Student: The target is a ketosteroid isomerase-like protein from Actinomycetes: MSGGIEAVADRFFAAVSTGDVETLEAIYRDDVAVWHNYDDVSQSKAESIRLLGWLTRKVGPLNYVEVRRLVLADGFIQQHVVEVAAAAGDPIRMPAMLRVYCDAEQVSRIEEYVDPTPINSLIPAT

The starting nanobody, numbered sequentially along its chain, is: EVQLVESGGGLVQPGGSLRLSCAASGRFISFLILAWYRQAPGKGRELVAGISPLEETGYADSVKGRFTISRDNAKNTLYLQMNSLRPEDTAVYYCAAFLIFSPKILRIGAKYFHYWGQGTLVTVSS

The two are predicted to dock like this:
Amino acid sequence: MSGGIEAVADRFFAAVSTGDVETLEAIYRDDVAVWHNYDDVSQSKAESIRLLGWLTRKVGPLNYVEVRRLVLADGFIQQHVVEVAAAAGDPIRMPAMLRVYCDAEQVSRIEEYVDPTPINSLIPAT
Amino acid sequence: EVQLVESGGGLVQPGGSLRLSCAASGRFISFLILAWYRQAPGKGRELVAGISPLEETGYADSVKGRFTISRDNAKNTLYLQMNSLRPEDTAVYYCAAFLIFSPKILRIGAKYFHYWGQGTLVTVSS
Repeated sequence: MSGGIEAVADRFFAAVSTGDVETLEAIYRDDVAVWHNYDDVSQSKAESIRLLGWLTRKVGPLNYVEVRRLVLADGFIQQHVVEVAAAAGDPIRMPAMLRVYCDAEQVSRIEEYVDPTPINSLIPAT
Repeated sequence: EVQLVESGGGLVQPGGSLRLSCAASGRFISFLILAWYRQAPGKGRELVAGISPLEETGYADSVKGRFTISRDNAKNTLYLQMNSLRPEDTAVYYCAAFLIFSPKILRIGAKYFHYWGQGTLVTVSS
């Protein structure tokens, strides 16, 4: 089955959205590095999966909207807005941009630019 | 919303101890990265200690072995136990909160901490 870069991207964000640890374990290369602008630290595979699983348990699913993707030879760039449901009122919205390095099967590096501060005001739905 | 109120500051002799408390008014501080910052007269705020939602802790080199950060999620309270106090520990101590987990808590810039208390003064002098 062709895994194509588009298919890897779709699987990846679907898995992140719900904290699907099993799929993330399969998609991440063992030596993956996940970097964010706000701490300038690269997370290992285990660290990234643990954080994403914990985050989705605490705040519920991460919904990706306003998606624009540019496919490259060695991965993709994606702009989107991350939406998280709030207990009351409008969802929390975090515009973000990612440079993802991947082949047709696995992700080897993520560089994410986001302002995470809106999520700090969230009262989790769960 | 989360509101943070510090208490427990005061005047203490060198070598003494104080325990600072930070009462939070939110229902879900268990998912926040919590930190103590301090600001000495004429200086900027510096990170003293942080604790992640997974109970991982980090300390500035200047306080390692003397200070202990902890949290009581049932009481919505963050603590800083300060032992072997020195005159250079004199500062206003601030409680701060940030949602996003980082494996290197001490590297998160102060601008990403969304919630701050008003501070409690600690004076260490003979």

All structures and binding outcomes here are predictions, not measurements.

True or false: p.Phe28Ser/p.Leu99Val/p.Arg107Gln would outperform the starting nanobody.

Tutor: True, by a wide predicted margin, and it becomes the parent sequence. The start has no reliable placement to compare. Now Ser28 in CDR1 makes a backbone hydrogen bond with target Pro124. In CDR3, Val99 rests against target Pro116, Thr117 and Asn120, while Gln107 grazes target Asp39 and Val41. No single mutation can take the credit.

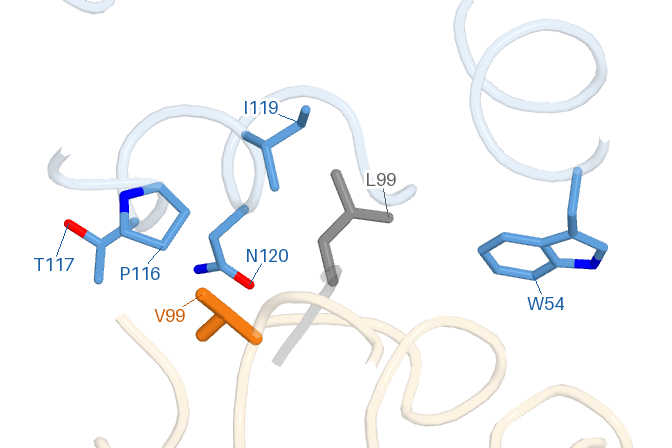
The p.Leu99Val site, old side chain gray and new orange, with target residues including Pro116, Thr117 and Asn120 in blue. The close-ups each come from a single predicted structure, whose polar contacts are dashed; the text follows the consensus of the predictions, so the two can differ.

Student: Does p.Leu54Trp/p.Pro103Ile make a weaker binder?

Tutor: Yes, it is predicted to be weaker. Binder residue 54 keeps target Trp54 and adds Leu51, while residue 103 trades target Gln43 for Leu51. These contacts don't explain the decline.

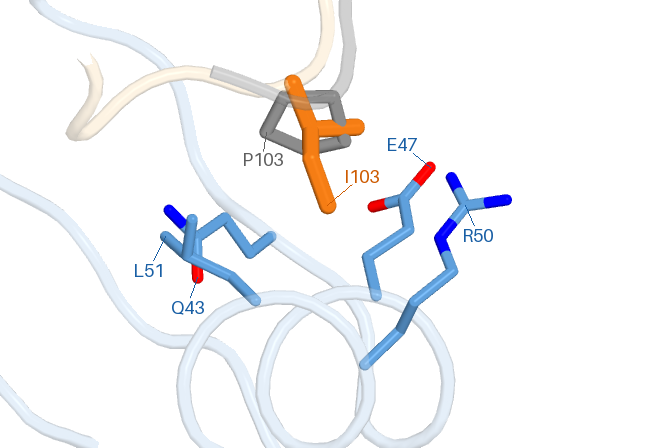
The p.Pro103Ile site with target Gln43, Glu47 and Leu51.

Student: Does p.Ser28Met/p.Glu56Asp improve or spoil binding?

Tutor: It improves predicted binding, and both mutations carry forward. Met28 keeps the backbone bond and adds packing against target Pro124 and Thr126. Asp56, like the longer glutamate, forms a salt bridge with target Arg50. Either mutation could be responsible.

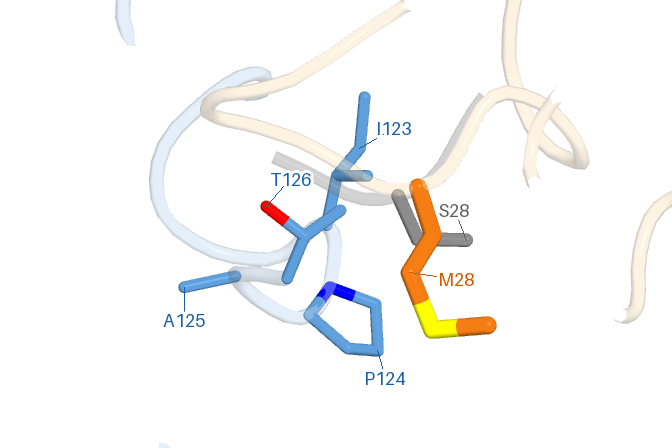
The p.Ser28Met site with target Pro124 and Thr126.

Student: After p.Lys111Arg, does the binder attach better?

Tutor: No, it is predicted to attach less well, so the parent sequence stays. Neither side chain contacts the target steadily. Binder Pro103 loses target Leu51 and binder Val99 gains target Asn120, but the cause is unclear.

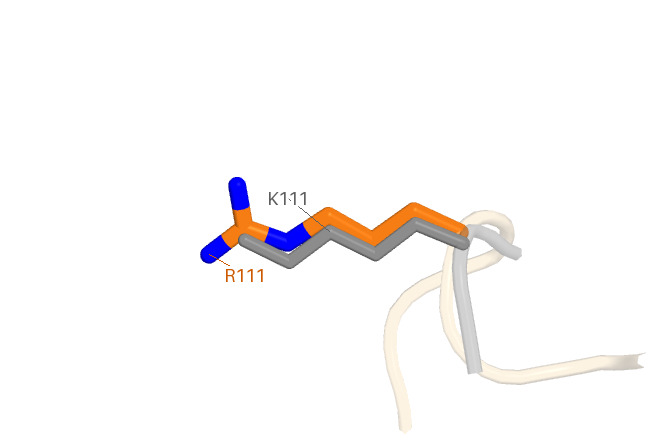
The p.Lys111Arg site, with no target residue close enough to draw.

Student: Does p.Phe101His/p.Tyr112Phe reduce the binder's hold?

Tutor: Yes, the modelled hold is reduced. Phe112 keeps tyrosine's contacts with target Tyr38, Asp39 and Asp40. His101 retains target Leu51 and Trp54 but loses Leu55. A polar ring may suit that hydrophobic patch poorly, though this trial doesn't separate the mutations.

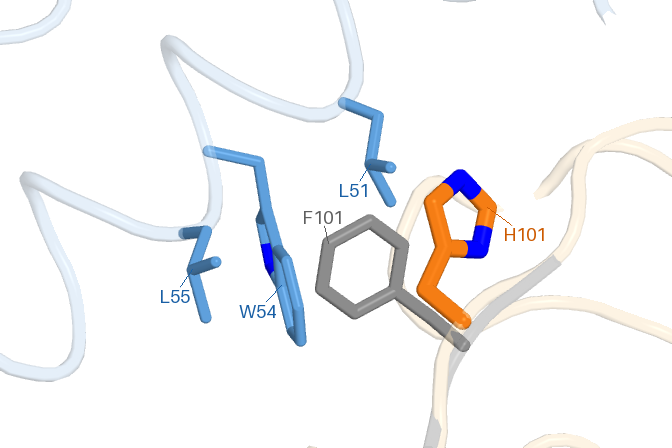
The p.Phe101His site with target Leu51, Trp54 and Leu55.

Student: True or false: p.Ile100Gly/p.Lys111Arg would outperform the parent sequence.

Tutor: True in the predictions, and both are kept. Ile100 lies against target Tyr38 and Pro116, which Gly100 only brushes, while binder Phe31 gains target Trp54, Val59 and Ile119. Since Arg111 alone fares worse, glycine probably brings the benefit, perhaps by letting the loops settle differently.

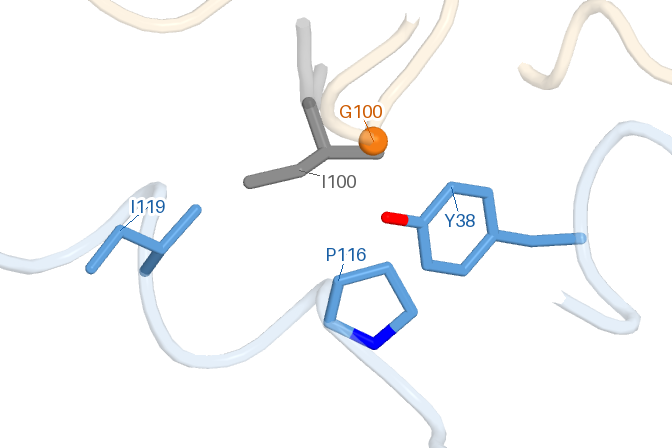
The p.Ile100Gly site with target Tyr38, Pro116 and Ile119.

Student: Is p.Val99Leu/p.Ser102Gly/p.Tyr112Ala a weaker binder?

Tutor: Yes, far weaker by prediction. Leu99 keeps target Thr117 but loses Pro116 and Asn120. Gly102 lacks serine's hydrogen bond to target Asp39, and Ala112 gives up the ring's packing along target Tyr38 to Asp40. All these losses may contribute.

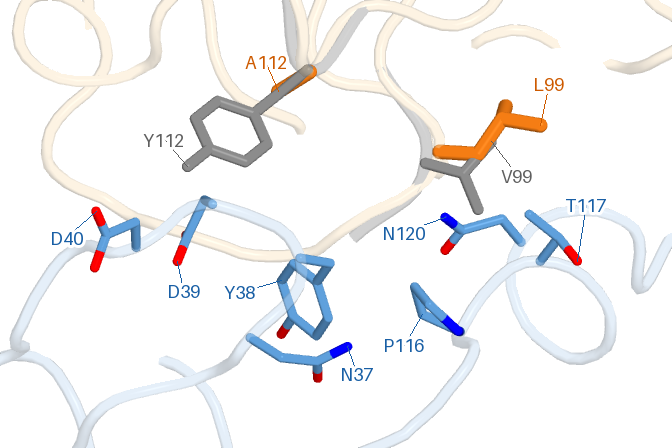
The p.Val99Leu/p.Tyr112Ala sites with target Tyr38, Asp39, Pro116 and Thr117.

Student: Does p.Gly58Asn/p.Phe113Trp tend to improve binding or spoil it?

Tutor: Seemingly neither: predicted binding is about the same, and the parent sequence stays. Neither position has a lasting target contact before or after.

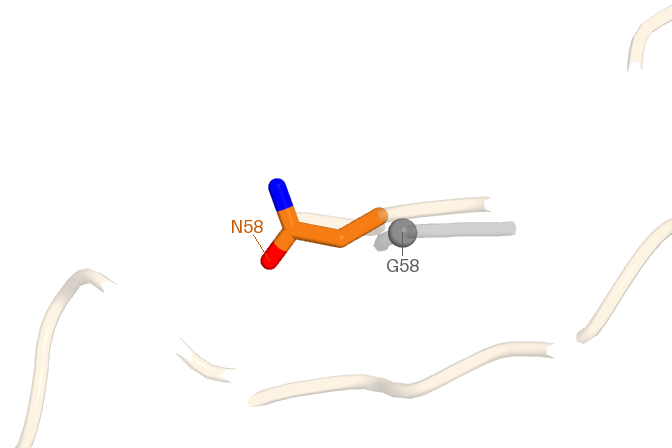
The p.Gly58Asn site, with no target residue near enough to show.

Student: Does the binder attach better with p.Gly100Met/p.Pro103Tyr/p.Lys104Asn?

Tutor: No, it is expected to attach less well. Met100 restores packing against target Tyr38 and Pro116, and Tyr103 exchanges target Gln43 and Leu51 for Arg50. Neutral Asn104 makes a hydrogen bond to target Glu47 in place of lysine's salt bridge. Lost charge pairing or added bulk could be the cost.

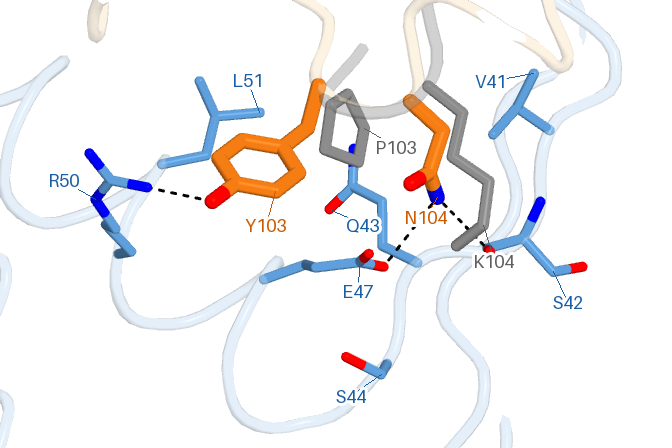
The p.Pro103Tyr/p.Lys104Asn sites with target Ser42, Glu47 and Arg50.

Student: Does p.Phe31Gly loosen the hold?

Tutor: No, the predicted hold becomes firmer, making this the parent sequence. Phe31 touches a broad patch including target Trp54, Val59 and Ile119. Gly31 instead hydrogen-bonds through its backbone to target Asn120, while binder Arg27 and Ser30 gain bonds to target Asn120 and Ile123, respectively. Removing the ring plausibly lets CDR1 reach these partners.

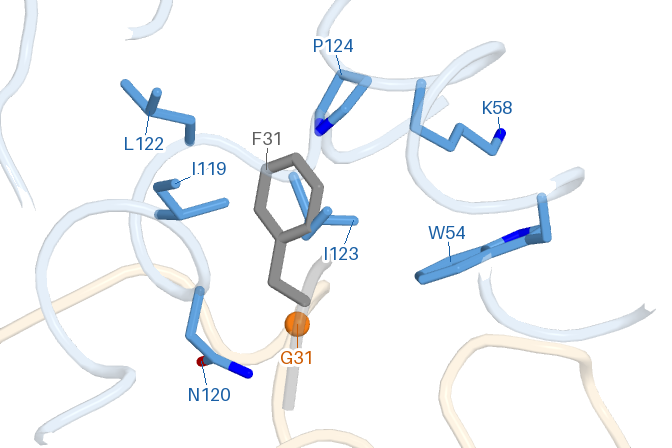
The p.Phe31Gly site with target Trp54, Asn120 and Ile123.

Student: True or false: p.Gly31Val/p.Leu32Gly would outperform the parent sequence.

Tutor: False, it is predicted to underperform badly. Val31 meets target Trp54, Ile119 and Ile123, but binder residues 27 and 31 lose their bonds to target Asn120. Gly32 also loses leucine's faint contact there. The new packing apparently cannot compensate.

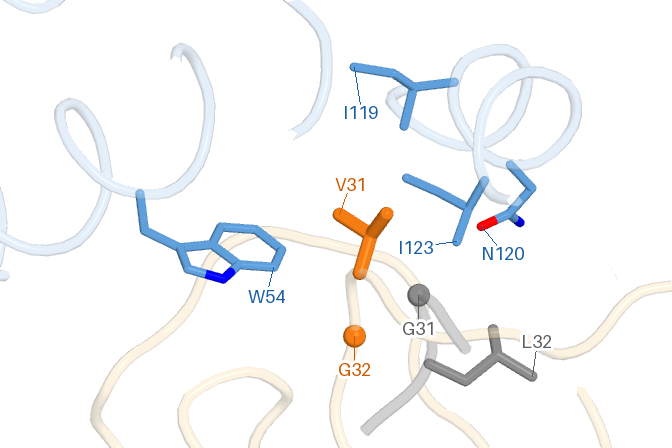
The p.Gly31Val/p.Leu32Gly sites with target Trp54, Ile119 and Asn120.

Student: Does p.Gly31Leu/p.Leu32Glu/p.Asp56Leu weaken the binder?

Tutor: Yes, computed binding is much weaker. Leu31 reaches target Trp54, Lys58 and Ile123, and Glu32 turns a light touch on target Asn120 into a hydrogen bond. However, the bonds from binder residues 27, 30 and 31 disappear, and uncharged Leu56 cannot keep the salt bridge to target Arg50.

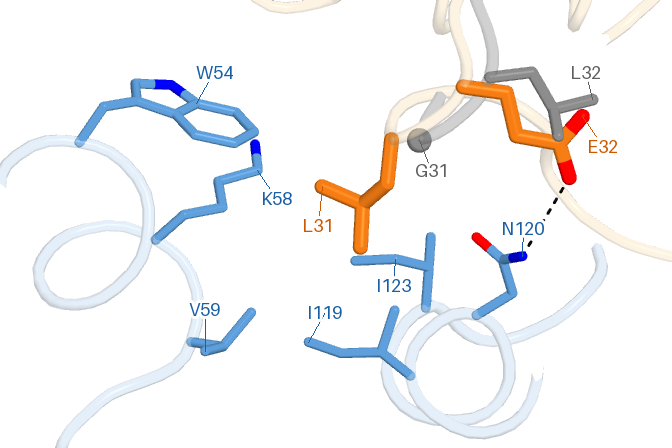
The p.Gly31Leu/p.Leu32Glu sites with target Trp54, Lys58 and Asn120.

Student: Is binding improved or spoiled by p.Gly100Tyr/p.Tyr112Glu?

Tutor: Predicted binding is severely spoiled, and the nanobody sits differently. Residue 100 trades its backbone bond to target Asn120 for packing against Leu51 and Trp54. Residue 112 leaves target Tyr38, Asp39 and Asp40 for Trp54 and Lys58. Crowding at 100, or repulsion between glutamate and those aspartates, might drive the shift.

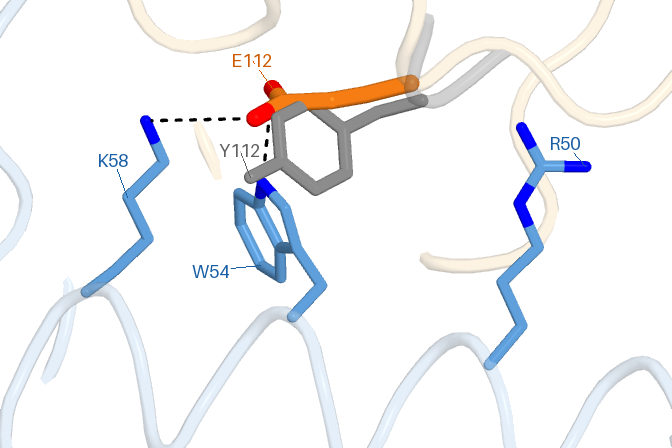
The p.Tyr112Glu site with target Arg50, Trp54 and Lys58, the old binder overlaid on the new pose.

Student: After p.Ser102Lys, is attachment better?

Tutor: No, modelled attachment is far poorer. Lys102 lies against target Asp39 and bonds to the target's Val41 backbone, but serine's hydrogen bond to Asp39 is gone, as is binder Phe98's contact there. A small hydroxyl seems to fit better than a long side chain, even one of complementary charge.

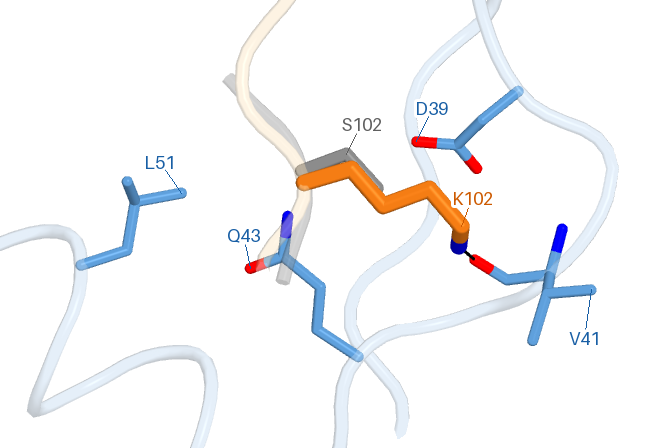
The p.Ser102Lys site with target Asp39 and Val41.

Student: Does p.Ser30Val/p.Phe98Gly/p.Tyr112His reduce the hold?

Tutor: Yes, the predicted hold is reduced. Val30 loses serine's bond to target Ile123, and Gly98 loses the ring contacts with target Tyr38 and Asp39. His112 bonds to target Tyr38 but no longer reaches Asp40. Binder Arg27 also releases target Asn120, so several causes are possible.

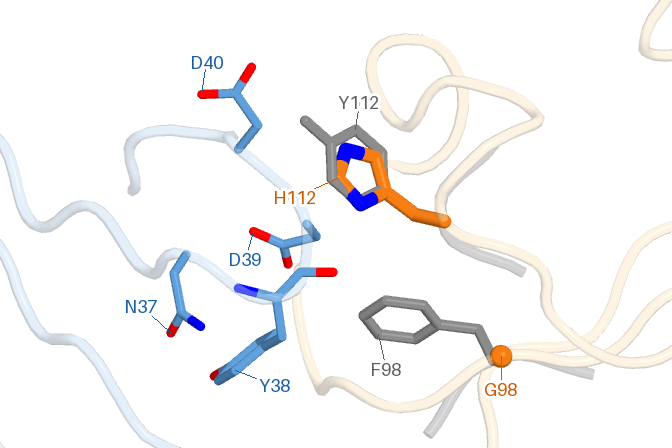
The p.Phe98Gly/p.Tyr112His sites with target Tyr38, Asp39 and Asp40.

Student: True or false: p.Gln107Leu would outperform the parent sequence.

Tutor: False, it falls far short in the predictions. Gln107 only skims target Val41, whereas Leu107 contacts target Val41 and Gln43 and forms backbone bonds with Asp40 and Val41. Yet binder Arg27, Ser30 and Asn73 lose bonds to the target backbone at Asn120, Ile123 and Ala125. Engaging one edge of the site may pull the binder off the other.

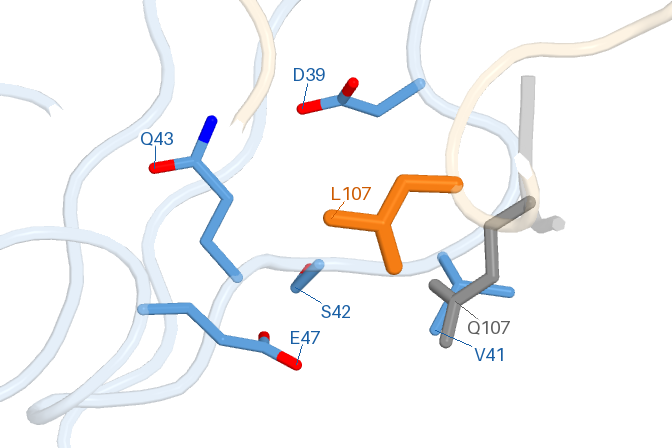
The p.Gln107Leu site with target Val41 and Gln43, the old binder overlaid on the new pose.

Student: Does p.Met28Ser/p.Gly31Phe/p.Leu32Gln give a weaker binder?

Tutor: Yes, weaker as modelled. Ser28 meets target Ile123 more fully than methionine, and Gln32, like leucine, hardly reaches target Asn120. Phe31 recovers broad packing around target Trp54, but binder residues 27, 30 and 31 lose their hydrogen bonds, again suggesting that those matter more.

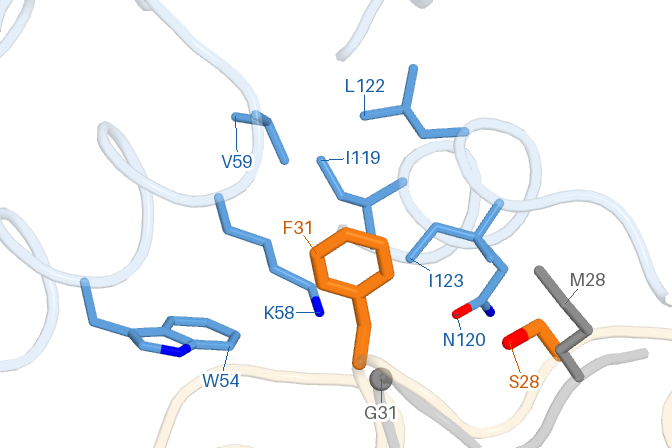
The p.Met28Ser/p.Gly31Phe sites with target Trp54, Ile119 and Ile123.

Student: Which variant ranks highest overall?

Tutor: The one from the p.Phe31Gly trial, predicted to bind far better than the start, with a confidently modelled interface. It carries p.Phe28Met/p.Phe31Gly/p.Glu56Asp/p.Leu99Val/p.Ile100Gly/p.Arg107Gln/p.Lys111Arg.

Its sequence is: EVQLVESGGGLVQPGGSLRLSCAASGRMISGLILAWYRQAPGKGRELVAGISPLEDTGYADSVKGRFTISRDNAKNTLYLQMNSLRPEDTAVYYCAAFVGFSPKILQIGARYFHYWGQGTLVTVSS

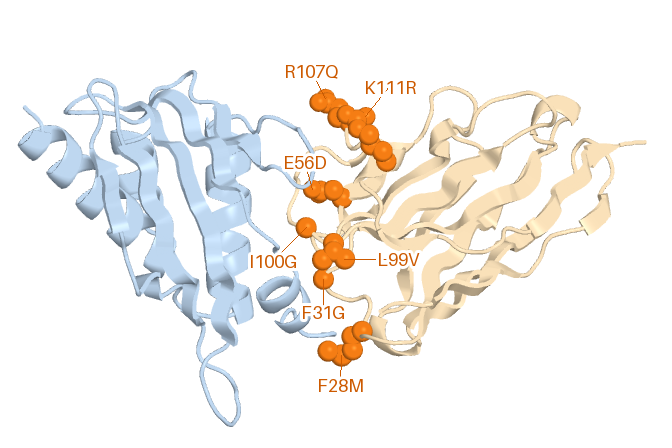
The final complex, target pale blue and binder pale orange, with side chains that differ from the start as orange spheres.

Student: What does this target want from a binder?

Tutor: The predictions favor glycine at binder positions 31 and 100, whose backbones join Arg27 in hydrogen-bonding to target Asn120, with compact Val99 alongside. Polar Ser30 and framework Asn73 bond to the target backbone nearby.

They favor hydrophobic side chains, binder Leu54, Phe101 and Pro103, against the target helix bearing Leu51, Trp54 and Leu55. Charges complete that face: binder Asp56 pairs with target Arg50, and binder Lys104 with target Glu47. The target's Tyr38 to Asp40 loop suits aromatic rings at binder positions 98 and 112 and a small hydrogen-bond donor at 102.

They disfavor lysine at 102 and leucine at 107 and, on evidence from combined mutations, bulk at 100 or a tiny or acidic residue at 112. They also disfavor larger side chains at 31, where extra packing repeatedly comes with the loss of CDR1's hydrogen bonds.